Student: One tryptophan catches my eye: it sits in the longest loop of this nanobody and reaches into a greasy pocket on the target. The target is a DUF2059 domain-containing protein from an unclassified Sneathiella. Here are the two chains, each numbered straight through from its first residue.
Target: MAYFKHALLGVGLIFFVGSGAVHGAESTAKIEAIDELLRVTRLADNLKTVTSDSVRFYLDKSFSSKPNIPEEVKEKSYGIVMETFNENLPGLTVPIVELYEQTFTLEEIQELTTFYKSPLGQKLVRETPVIVQKSMMIGNQWGQKIAAIAMERIRKELASKGYDI
Starting binder: QVQLQESGGGLVQAGSSLRLACAATGSTINIYIMGWYRQAPGKQRGMVAIIRITGKAEYADSVKGRFTISRDNAKNTVYLQMNSLKPEDTATYYCHALKLQWLEPKPGDSHYWGQGTQVTVSS

Predicted complex (target, then binder):
């Protein structure tokens, strides 16, 4: 769920399917409705931030294994990757819209959009990045505690079998 | 902004075939959902066919099996092959391009239309 929260922040759960054929324009009407929903939930802003951070993280990792590269070249390399990403960004729009199209009916998309345009929906859009960030910190702290407990249990088990860690 | 120009319309007898072409300029069509719409006098404009960026096509029930939409990204052109034409296919046919806005920093126009080409099918 955390992965979907980063990629699909603010989008609610799936409702049941229901749709009817309408005169001649139904395919693009649903696609446009999804486009509006994704804009209202600010999914684009969140995706761009997460993707940009991921690209920088991977580049920093790449450069850490090659310490003789000047900082100036590293920054130029980041610029090239970001330019390439931005030039190819439209290729992301279609798969995400198709995912929503396969997942929700037009009526469900309209209901979600109505919700996210409401005062409560807008509060959720505004606050979700902060809630996600704080929830990840809480989860990391909890995970560190559980890891320490698990490592002690592993150490005891391995010691009983003659290993010392 | 994409600009669209239709061609290939005309007057034909029922049962004939026509191929419409929509030449695009100002942007590549490989980032748009392309489609053909038609409007007869006194009627609302209705979808005939759309083709997604992936090449997947969808058709109005009234034209399934008779019409085929295709995309040639190298020529920046979308086609509508119309077979077994009927008098009820008589309409102005419009090329349409839909640009998704949700990734754009500033939302703008999402719909782009051609000027239309007339198709008249005589009985």
């Amino acid at each position: 769920m955390a992965y979907f929260k980063h990629a699909l922040l603010g989008v609610g759960l799936i409702f049941f399917v229901g749709s009817g054929a309408v005169h001649g324009a139904e395919s693009t009407a649903k696609i446009e409705a999804i486009d509006e929903l994704l804009r209202v939930t600010r999914l684009a802003d969140n995706l761009k931030t997460v993707t940009s951070d991921s690209v920088r993280f991977y580049l920093d990792k790449s450069f850490s294994s090659k310490p003789n590269i000047p900082e100036e070249v590293k920054e130029k390399s980041y610029g090239i990757v970001m330019e390439t990403f931005n030039e190819n960004l439209p290729g992301l729009t279609v798969p995400i819209v198709e995912l929503y199209e396969q997942t929700f009916t037009l009526e469900e998309i309209q209901e979600l959009t109505t919700f996210y345009k409401s005062p409560l929906g807008q509060k959720l859009v505004r606050e979700t990045p902060v809630i996600v960030q704080k929830s990840m910190m809480i989860g990391n702290q909890w995970g560190q505690k559980i890891a320490a407990i698990a490592m002690e249990r592993i150490r005891k088990e391995l010691a009983s079998k003659g290993y010392d860690i | 902004q994409v600009q669209l120009q239709e061609s290939g319309g005309g007057l034909v007898q029922a049962g004939s075939s026509l191929r419409l072409a929509c030449a695009a300029t100002g942007s590549t069509i490989n980032i748009y959902i392309m489609g053909w719409y038609r409007q007869a006098p006194g009627k609302q404009r209705g979808m005939v066919a759309i083709i997604r960026i992936t090449g997947k096509a969808e058709y109005a029930d009234s034209v399934k099996g008779r019409f085929t939409i295709s995309r040639d990204n190298a020529k920046n052109t979308v086609y509508l092959q119309m077979n077994s034409l009927k008098p009820e296919d008589t309409a102005t046919y419009y090329c349409h391009a839909l640009k998704l806005q949700w990734l754009e920093p500033k939302p703008g126009d999402s719909h782009y239309w051609g000027q239309g080409t007339q198709v008249t099918v005589s009985s």

Tutor: That is binder Trp102, in CDR3. It packs on target Leu38, Leu43, Ala44, Leu47 and Ile96, among others, while its backbone hydrogen-bonds to target Asp35. Around it, binder Leu98, Leu100 and Leu103 add greasy contacts, CDR1 and CDR2 cover target Ile31 and its neighbors, and binder Glu58 hydrogen-bonds to target Ser27. Nothing here was measured in a lab: the structures are predicted, and each effect is called from a prediction model's own scoring of the interface.

Student: Take Arg52→Tyr/Leu103→Lys, one mutation in CDR2 and one in CDR3. Is this mutant predicted to bind more or less avidly than the starting design?

Tutor: Less avidly, by prediction, so the start remains the incumbent. Arg52 packs on target Ile31 and forms a salt bridge with target Glu101; Leu103 packs on target Leu89, and its backbone hydrogen-bonds to target Lys48. Neither new side chain is placed confidently. Lysine may be unwelcome near target Lys48, since like charges repel, but the pair can't be separated.

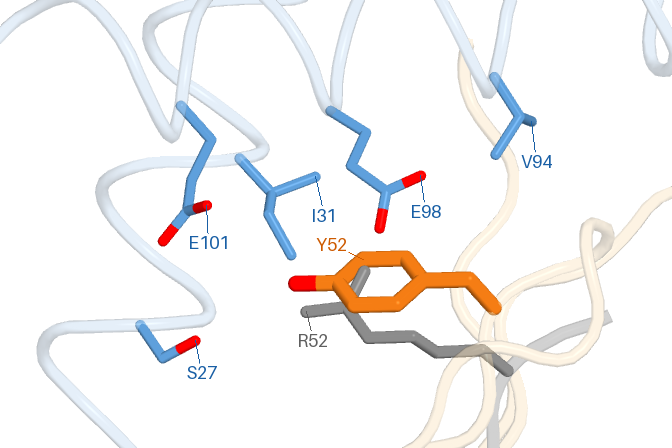
Close-up of Arg52→Tyr, old side chain gray and new one orange, with target Ser27, Ile31, Val94, Glu98 and Glu101 in blue. Throughout, dashed lines are the polar contacts of just the one model drawn; the description keeps to bonds found in a majority of the models.

Student: Now Arg52→Leu alone. Is predicted binding impaired?

Tutor: No, it's predicted to be enhanced, and this mutant becomes the incumbent. Leu52 gives up the salt bridge to target Glu101 but still packs on target Ile31, where a greasy side chain is probably the better match. The pose also shifts: Trp102 gains target Leu92 and a hydrogen bond to target Thr93, while losing its packing on target Asp35 and Arg39.

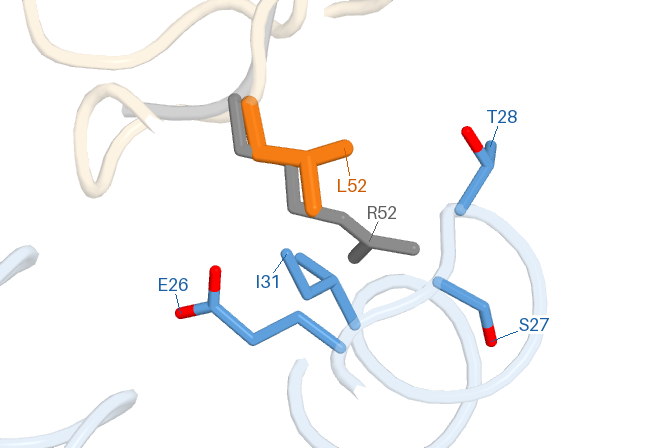
Close-up of Arg52→Leu, the old binder laid onto the new pose, with target Glu26, Ser27, Thr28 and Ile31.

Student: Lys56→Ile is also in CDR2. Would it leave the binder binding any differently from the incumbent?

Tutor: Yes, more weakly, according to the prediction, and it is dropped. Lys56 has no steady contact with the target, and Ile56 isn't confidently placed, so the contacts don't explain the loss.

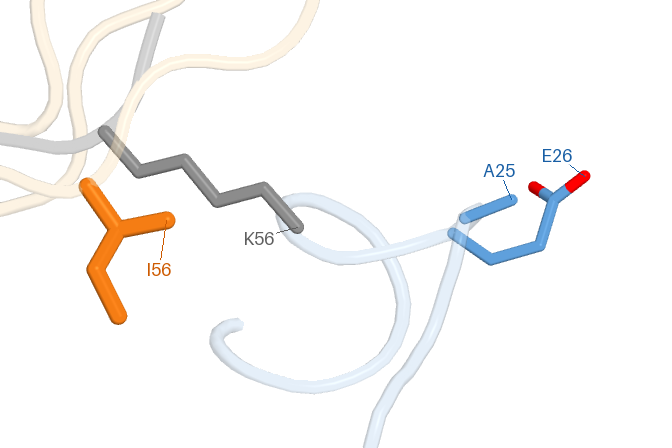
Close-up of Lys56→Ile, with target Ala25 and Glu26.

Student: Let me put the next one as a claim. The Leu98→Arg/Leu103→Pro mutant and the incumbent bind about equally. True or false?

Tutor: False; the mutant is predicted to bind far worse, and the incumbent stays. In CDR3, Leu98 packs on target Glu32, and Leu103 on target Leu89 and Pro90. Both replacements are too uncertainly placed to read. Losing two greasy side chains at once plausibly hurts, but this mutant can't say which matters more.

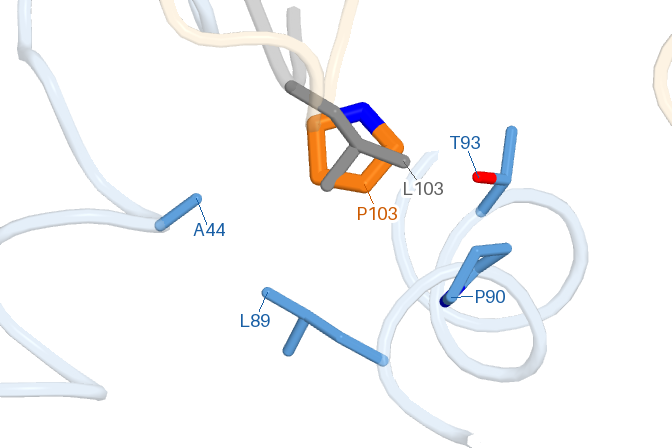
Close-up of Leu103→Pro, with target Ala44, Leu89, Pro90 and Thr93.

Student: Next, Ile29→Ser/Ile50→Val, in CDR1 and CDR2. More or less avid?

Tutor: More avid, it's predicted, and both mutations are carried forward. Position 29 has no steady target contact before or after. Ile50 only grazes target Thr28; Val50 grazes Thr28 and Gly24. The larger change is a shifted pose: Asn30 now packs on target Thr93, and Tyr32 on target Ile31 and Val94, though Trp102 loses Leu92 and its hydrogen bond to Thr93. Better CDR1 contact may be the reason; neither mutation can claim the credit.

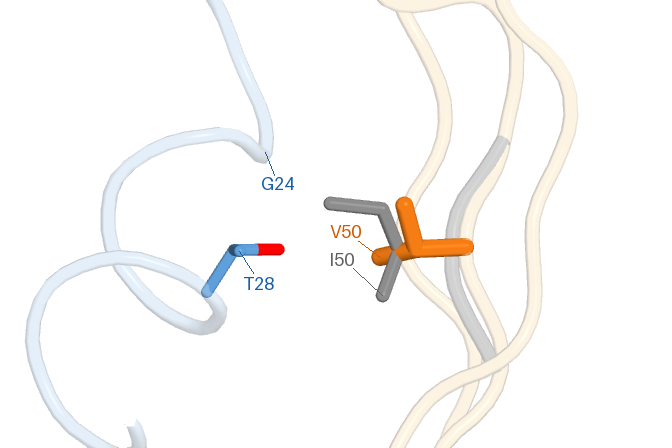
Close-up of Ile50→Val, the old binder laid onto the new pose, with target Gly24 and Thr28.

Student: Does Gln101→Asn, in CDR3, impair binding?

Tutor: No, the prediction has it preserved, with no gain to carry forward. Residue 101 reaches target Asp35 through its backbone, and that hydrogen bond survives, which probably makes the shorter side chain tolerable. Tyr32 does lose a hydrogen bond to target Glu98.

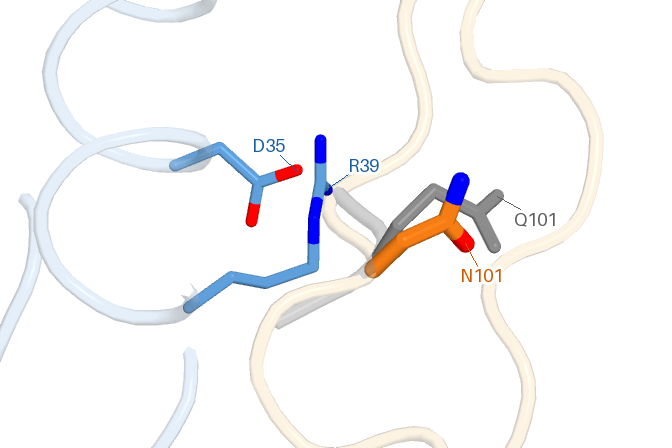
Close-up of Gln101→Asn, with target Asp35 and Arg39.

Student: Would Leu103→Gly make the binder bind differently from the incumbent?

Tutor: Essentially no differently, by prediction, and the incumbent keeps its leucine. That's surprising, because Leu103 packs on target Ala44, Leu89, Pro90 and Thr93, while Gly103 merely grazes Ala44 and Leu89. Trp102 and Leu100 lose contacts too. New ones from binder Tyr37 and Gln44 to target Val22 and His23 may compensate.

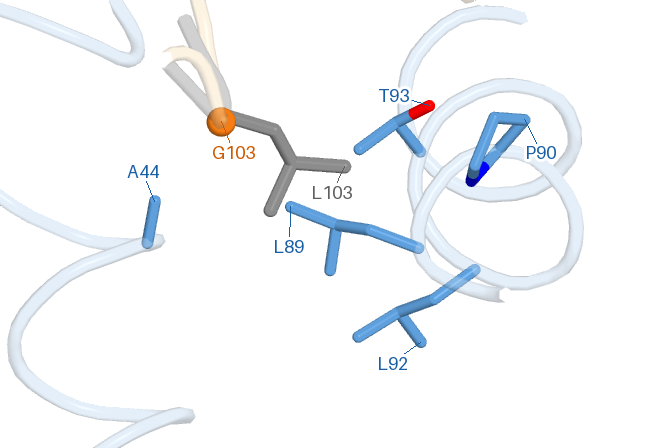
Close-up of Leu103→Gly, with target Ala44, Leu89, Pro90, Leu92 and Thr93.

Student: True or false: the Ser110→Ala mutant and the incumbent bind about equally?

Tutor: True, about equally, as far as the prediction goes; the incumbent stands. Ser110, late in CDR3, only brushes target Asp35, and Ala110 has no steady contact, so there was little to lose.

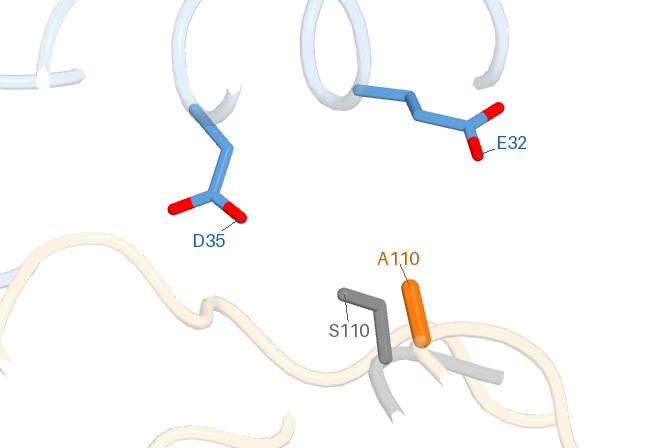
Close-up of Ser110→Ala, with target Glu32 and Asp35.

Student: And Pro107→Tyr, also in CDR3: more avid or less?

Tutor: Apparently neither; predicted binding looks unchanged, and the incumbent stays. Proline and tyrosine both pack on target Arg39, so the contact is kept. The extra aromatic bulk buys nothing visible, and Tyr32 again loses its hydrogen bond to target Glu98.

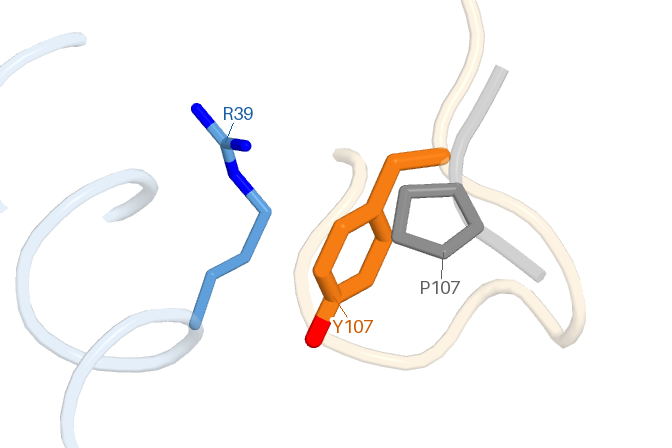
Close-up of Pro107→Tyr, with target Arg39.

Student: Is binding impaired by Leu100→Ala?

Tutor: Yes, impaired, the prediction says, so Leu100 stays. It packs on target Asp35, Thr93, Val94 and Val97; Ala100 just grazes Asp35 and Thr93. The smaller side chain likely leaves greasy surface uncovered. Trp102 also loses a hydrogen bond to the backbone of Thr93.

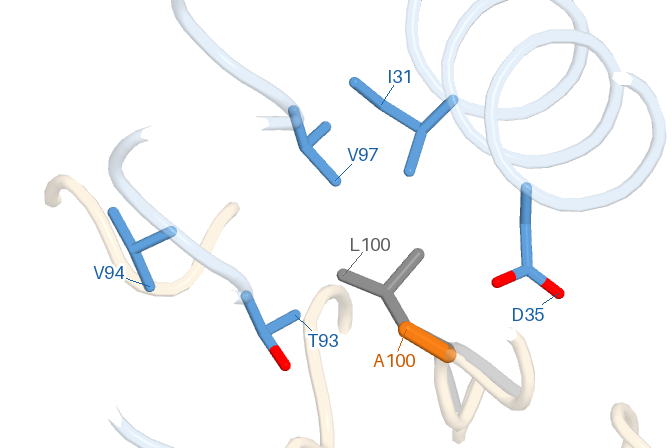
Close-up of Leu100→Ala, with target Ile31, Asp35, Thr93, Val94 and Val97.

Student: Pro105→Lys sits further along CDR3. Any predicted difference from the incumbent?

Tutor: Yes, stronger binding is predicted, and this mutant is the new incumbent. Neither Pro105 nor Lys105 steadily touches the target, so any benefit is indirect. Elsewhere, Tyr32 gains target Thr93, Leu100 gains Ile31 and Trp102 regains Leu92, while Ile53 loses Val94 and Leu100 loses Thr93. Those contacts don't settle why it improves.

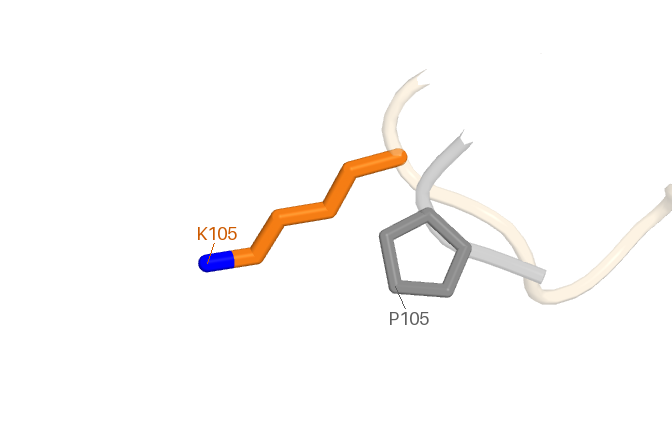
Close-up of Pro105→Lys, with no target residue close enough to be drawn.

Student: Here's another claim: the Leu98→Met/Pro107→Thr mutant and the incumbent bind about equally. True or false?

Tutor: False; the mutant is predicted to bind worse, and the incumbent holds. Met98 still packs on target Ile31 and Glu32, and Thr107 packs on Arg39, which Pro107 only grazes. The local contacts therefore don't explain the loss. Farther off, Tyr32 loses Thr93 and Trp102 loses Leu92. Position 107 accepted tyrosine earlier, so Met98 is the likelier culprit, but threonine wasn't tested alone.

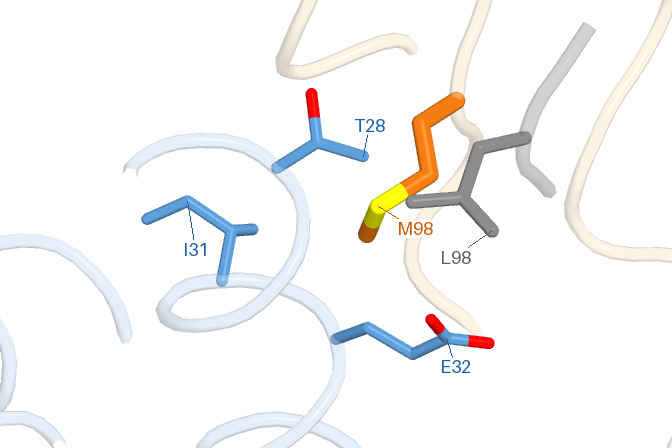
Close-up of Leu98→Met, with target Thr28, Ile31 and Glu32.

Student: Leu98→His, then, by itself. More or less avid?

Tutor: Much less avid, by prediction, and it's rejected. His98 keeps target Glu32 but loses Ile31, and a more polar ring is probably a poor partner for that greasy residue. Some contacts appear elsewhere, including Leu100 on Thr93, without rescuing the prediction.

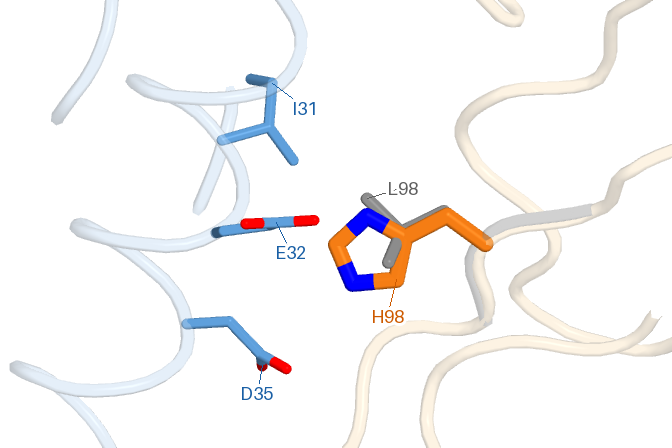
Close-up of Leu98→His, the old binder laid onto the new pose, with target Ile31, Glu32 and Asp35.

Student: Does Pro107→Glu impair binding?

Tutor: No, it's predicted to be preserved, and the incumbent is unchanged. Glu107 packs on target Arg39 more fully than proline does. Opposite charges should be compatible here, yet no predicted gain follows.

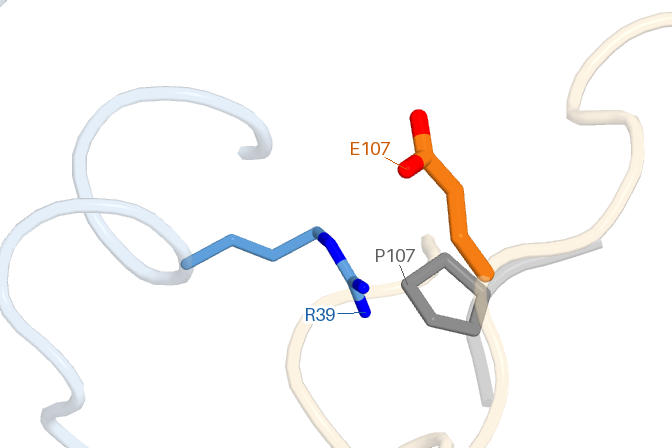
Close-up of Pro107→Glu, the old binder laid onto the new pose, with target Arg39.

Student: Would Leu103→Gln set the binder apart from the incumbent?

Tutor: Not noticeably, according to the prediction, so leucine stays. Gln103 keeps packing on target Leu89 and adds a side-chain hydrogen bond to that residue's backbone, but loses Pro90. The polar contact may offset the lost greasy one.

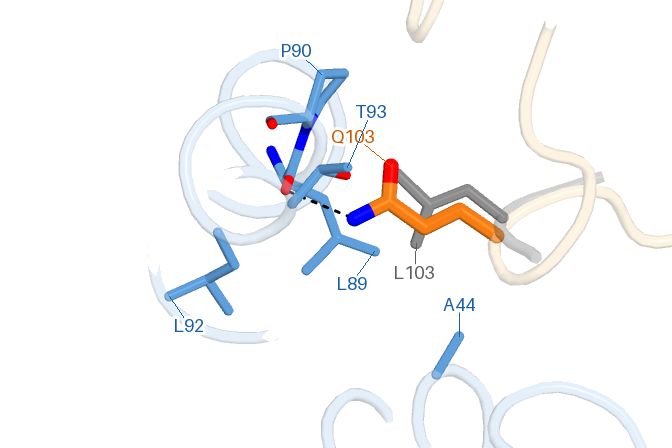
Close-up of Leu103→Gln, with target Ala44, Leu89, Pro90, Leu92 and Thr93.

Student: Consider Ile33→Tyr/Gln101→Glu, in CDR1 and CDR3. Equal to the incumbent, true or false?

Tutor: False; the mutant is predicted to bind far worse, and the incumbent remains. Tyr33 keeps target Thr28 and Ile31 and even adds Ser27, while Glu101 keeps the backbone hydrogen bond to Asp35. Glutamate's negative charge near Asp35 may be unfavorable, but the two mutations can't be separated. Leu98 also loses Glu32, and Trp102 loses Leu92.

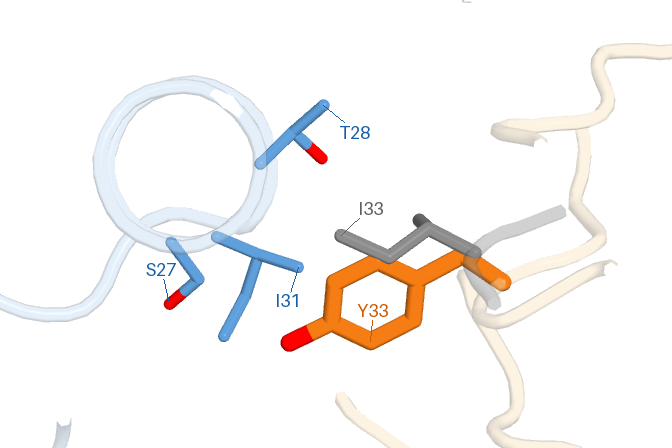
Close-up of Ile33→Tyr, with target Ser27, Thr28 and Ile31.

Student: So which design finishes on top?

Tutor: The incumbent carrying Ile29→Ser, Ile50→Val, Arg52→Leu and Pro105→Lys. It is predicted to bind far better than the start, with moderate confidence in its interface.
Final binder: QVQLQESGGGLVQAGSSLRLACAATGSTSNIYIMGWYRQAPGKQRGMVAVILITGKAEYADSVKGRFTISRDNAKNTVYLQMNSLKPEDTATYYCHALKLQWLEKKPGDSHYWGQGTQVTVSS

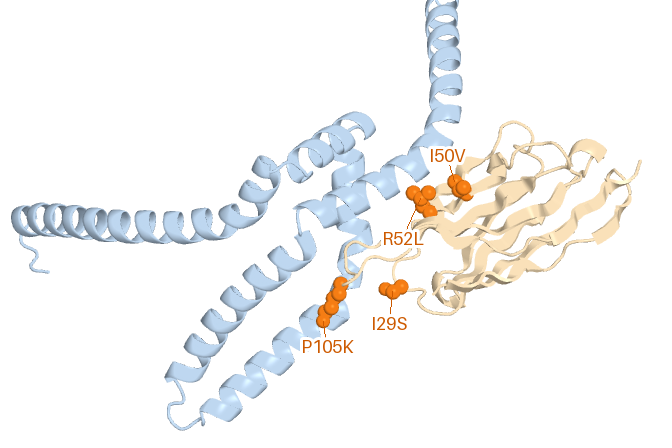
The whole final complex, target pale blue and binder pale orange, with the side chains that differ from the start as orange spheres.

Student: What does this target want from a binder?

Tutor: The predictions favor a greasy center with a few polar contacts around it. Trp102 fills the pocket lined by target Leu38, Leu43, Ala44, Leu47, Leu92 and Ile96; it was never varied, so its importance is inferred from its contacts. Leucine is favored at 98, against target Ile31 and Glu32: histidine alone is much worse, and arginine and methionine appear only in losing pairs. Position 100 wants leucine's bulk rather than alanine. At 52, leucine beats arginine beside Ile31.

Student: And the rest?

Tutor: Keep the backbone hydrogen bond from 101 to target Asp35; asparagine is tolerated there, while glutamate's effect is tangled with Tyr33. Glu58 to Ser27 and His111 to Glu32 are polar contacts worth keeping, though untested. Positions 103, 107 and 110 look forgiving, but not proven so for every residue: lysine and proline at 103 occur only in losing pairs. Lys56 is better left alone than made isoleucine, and Lys105 helps without touching the target. Above all, avoid shrinking Leu100 or putting a polar side chain at 98.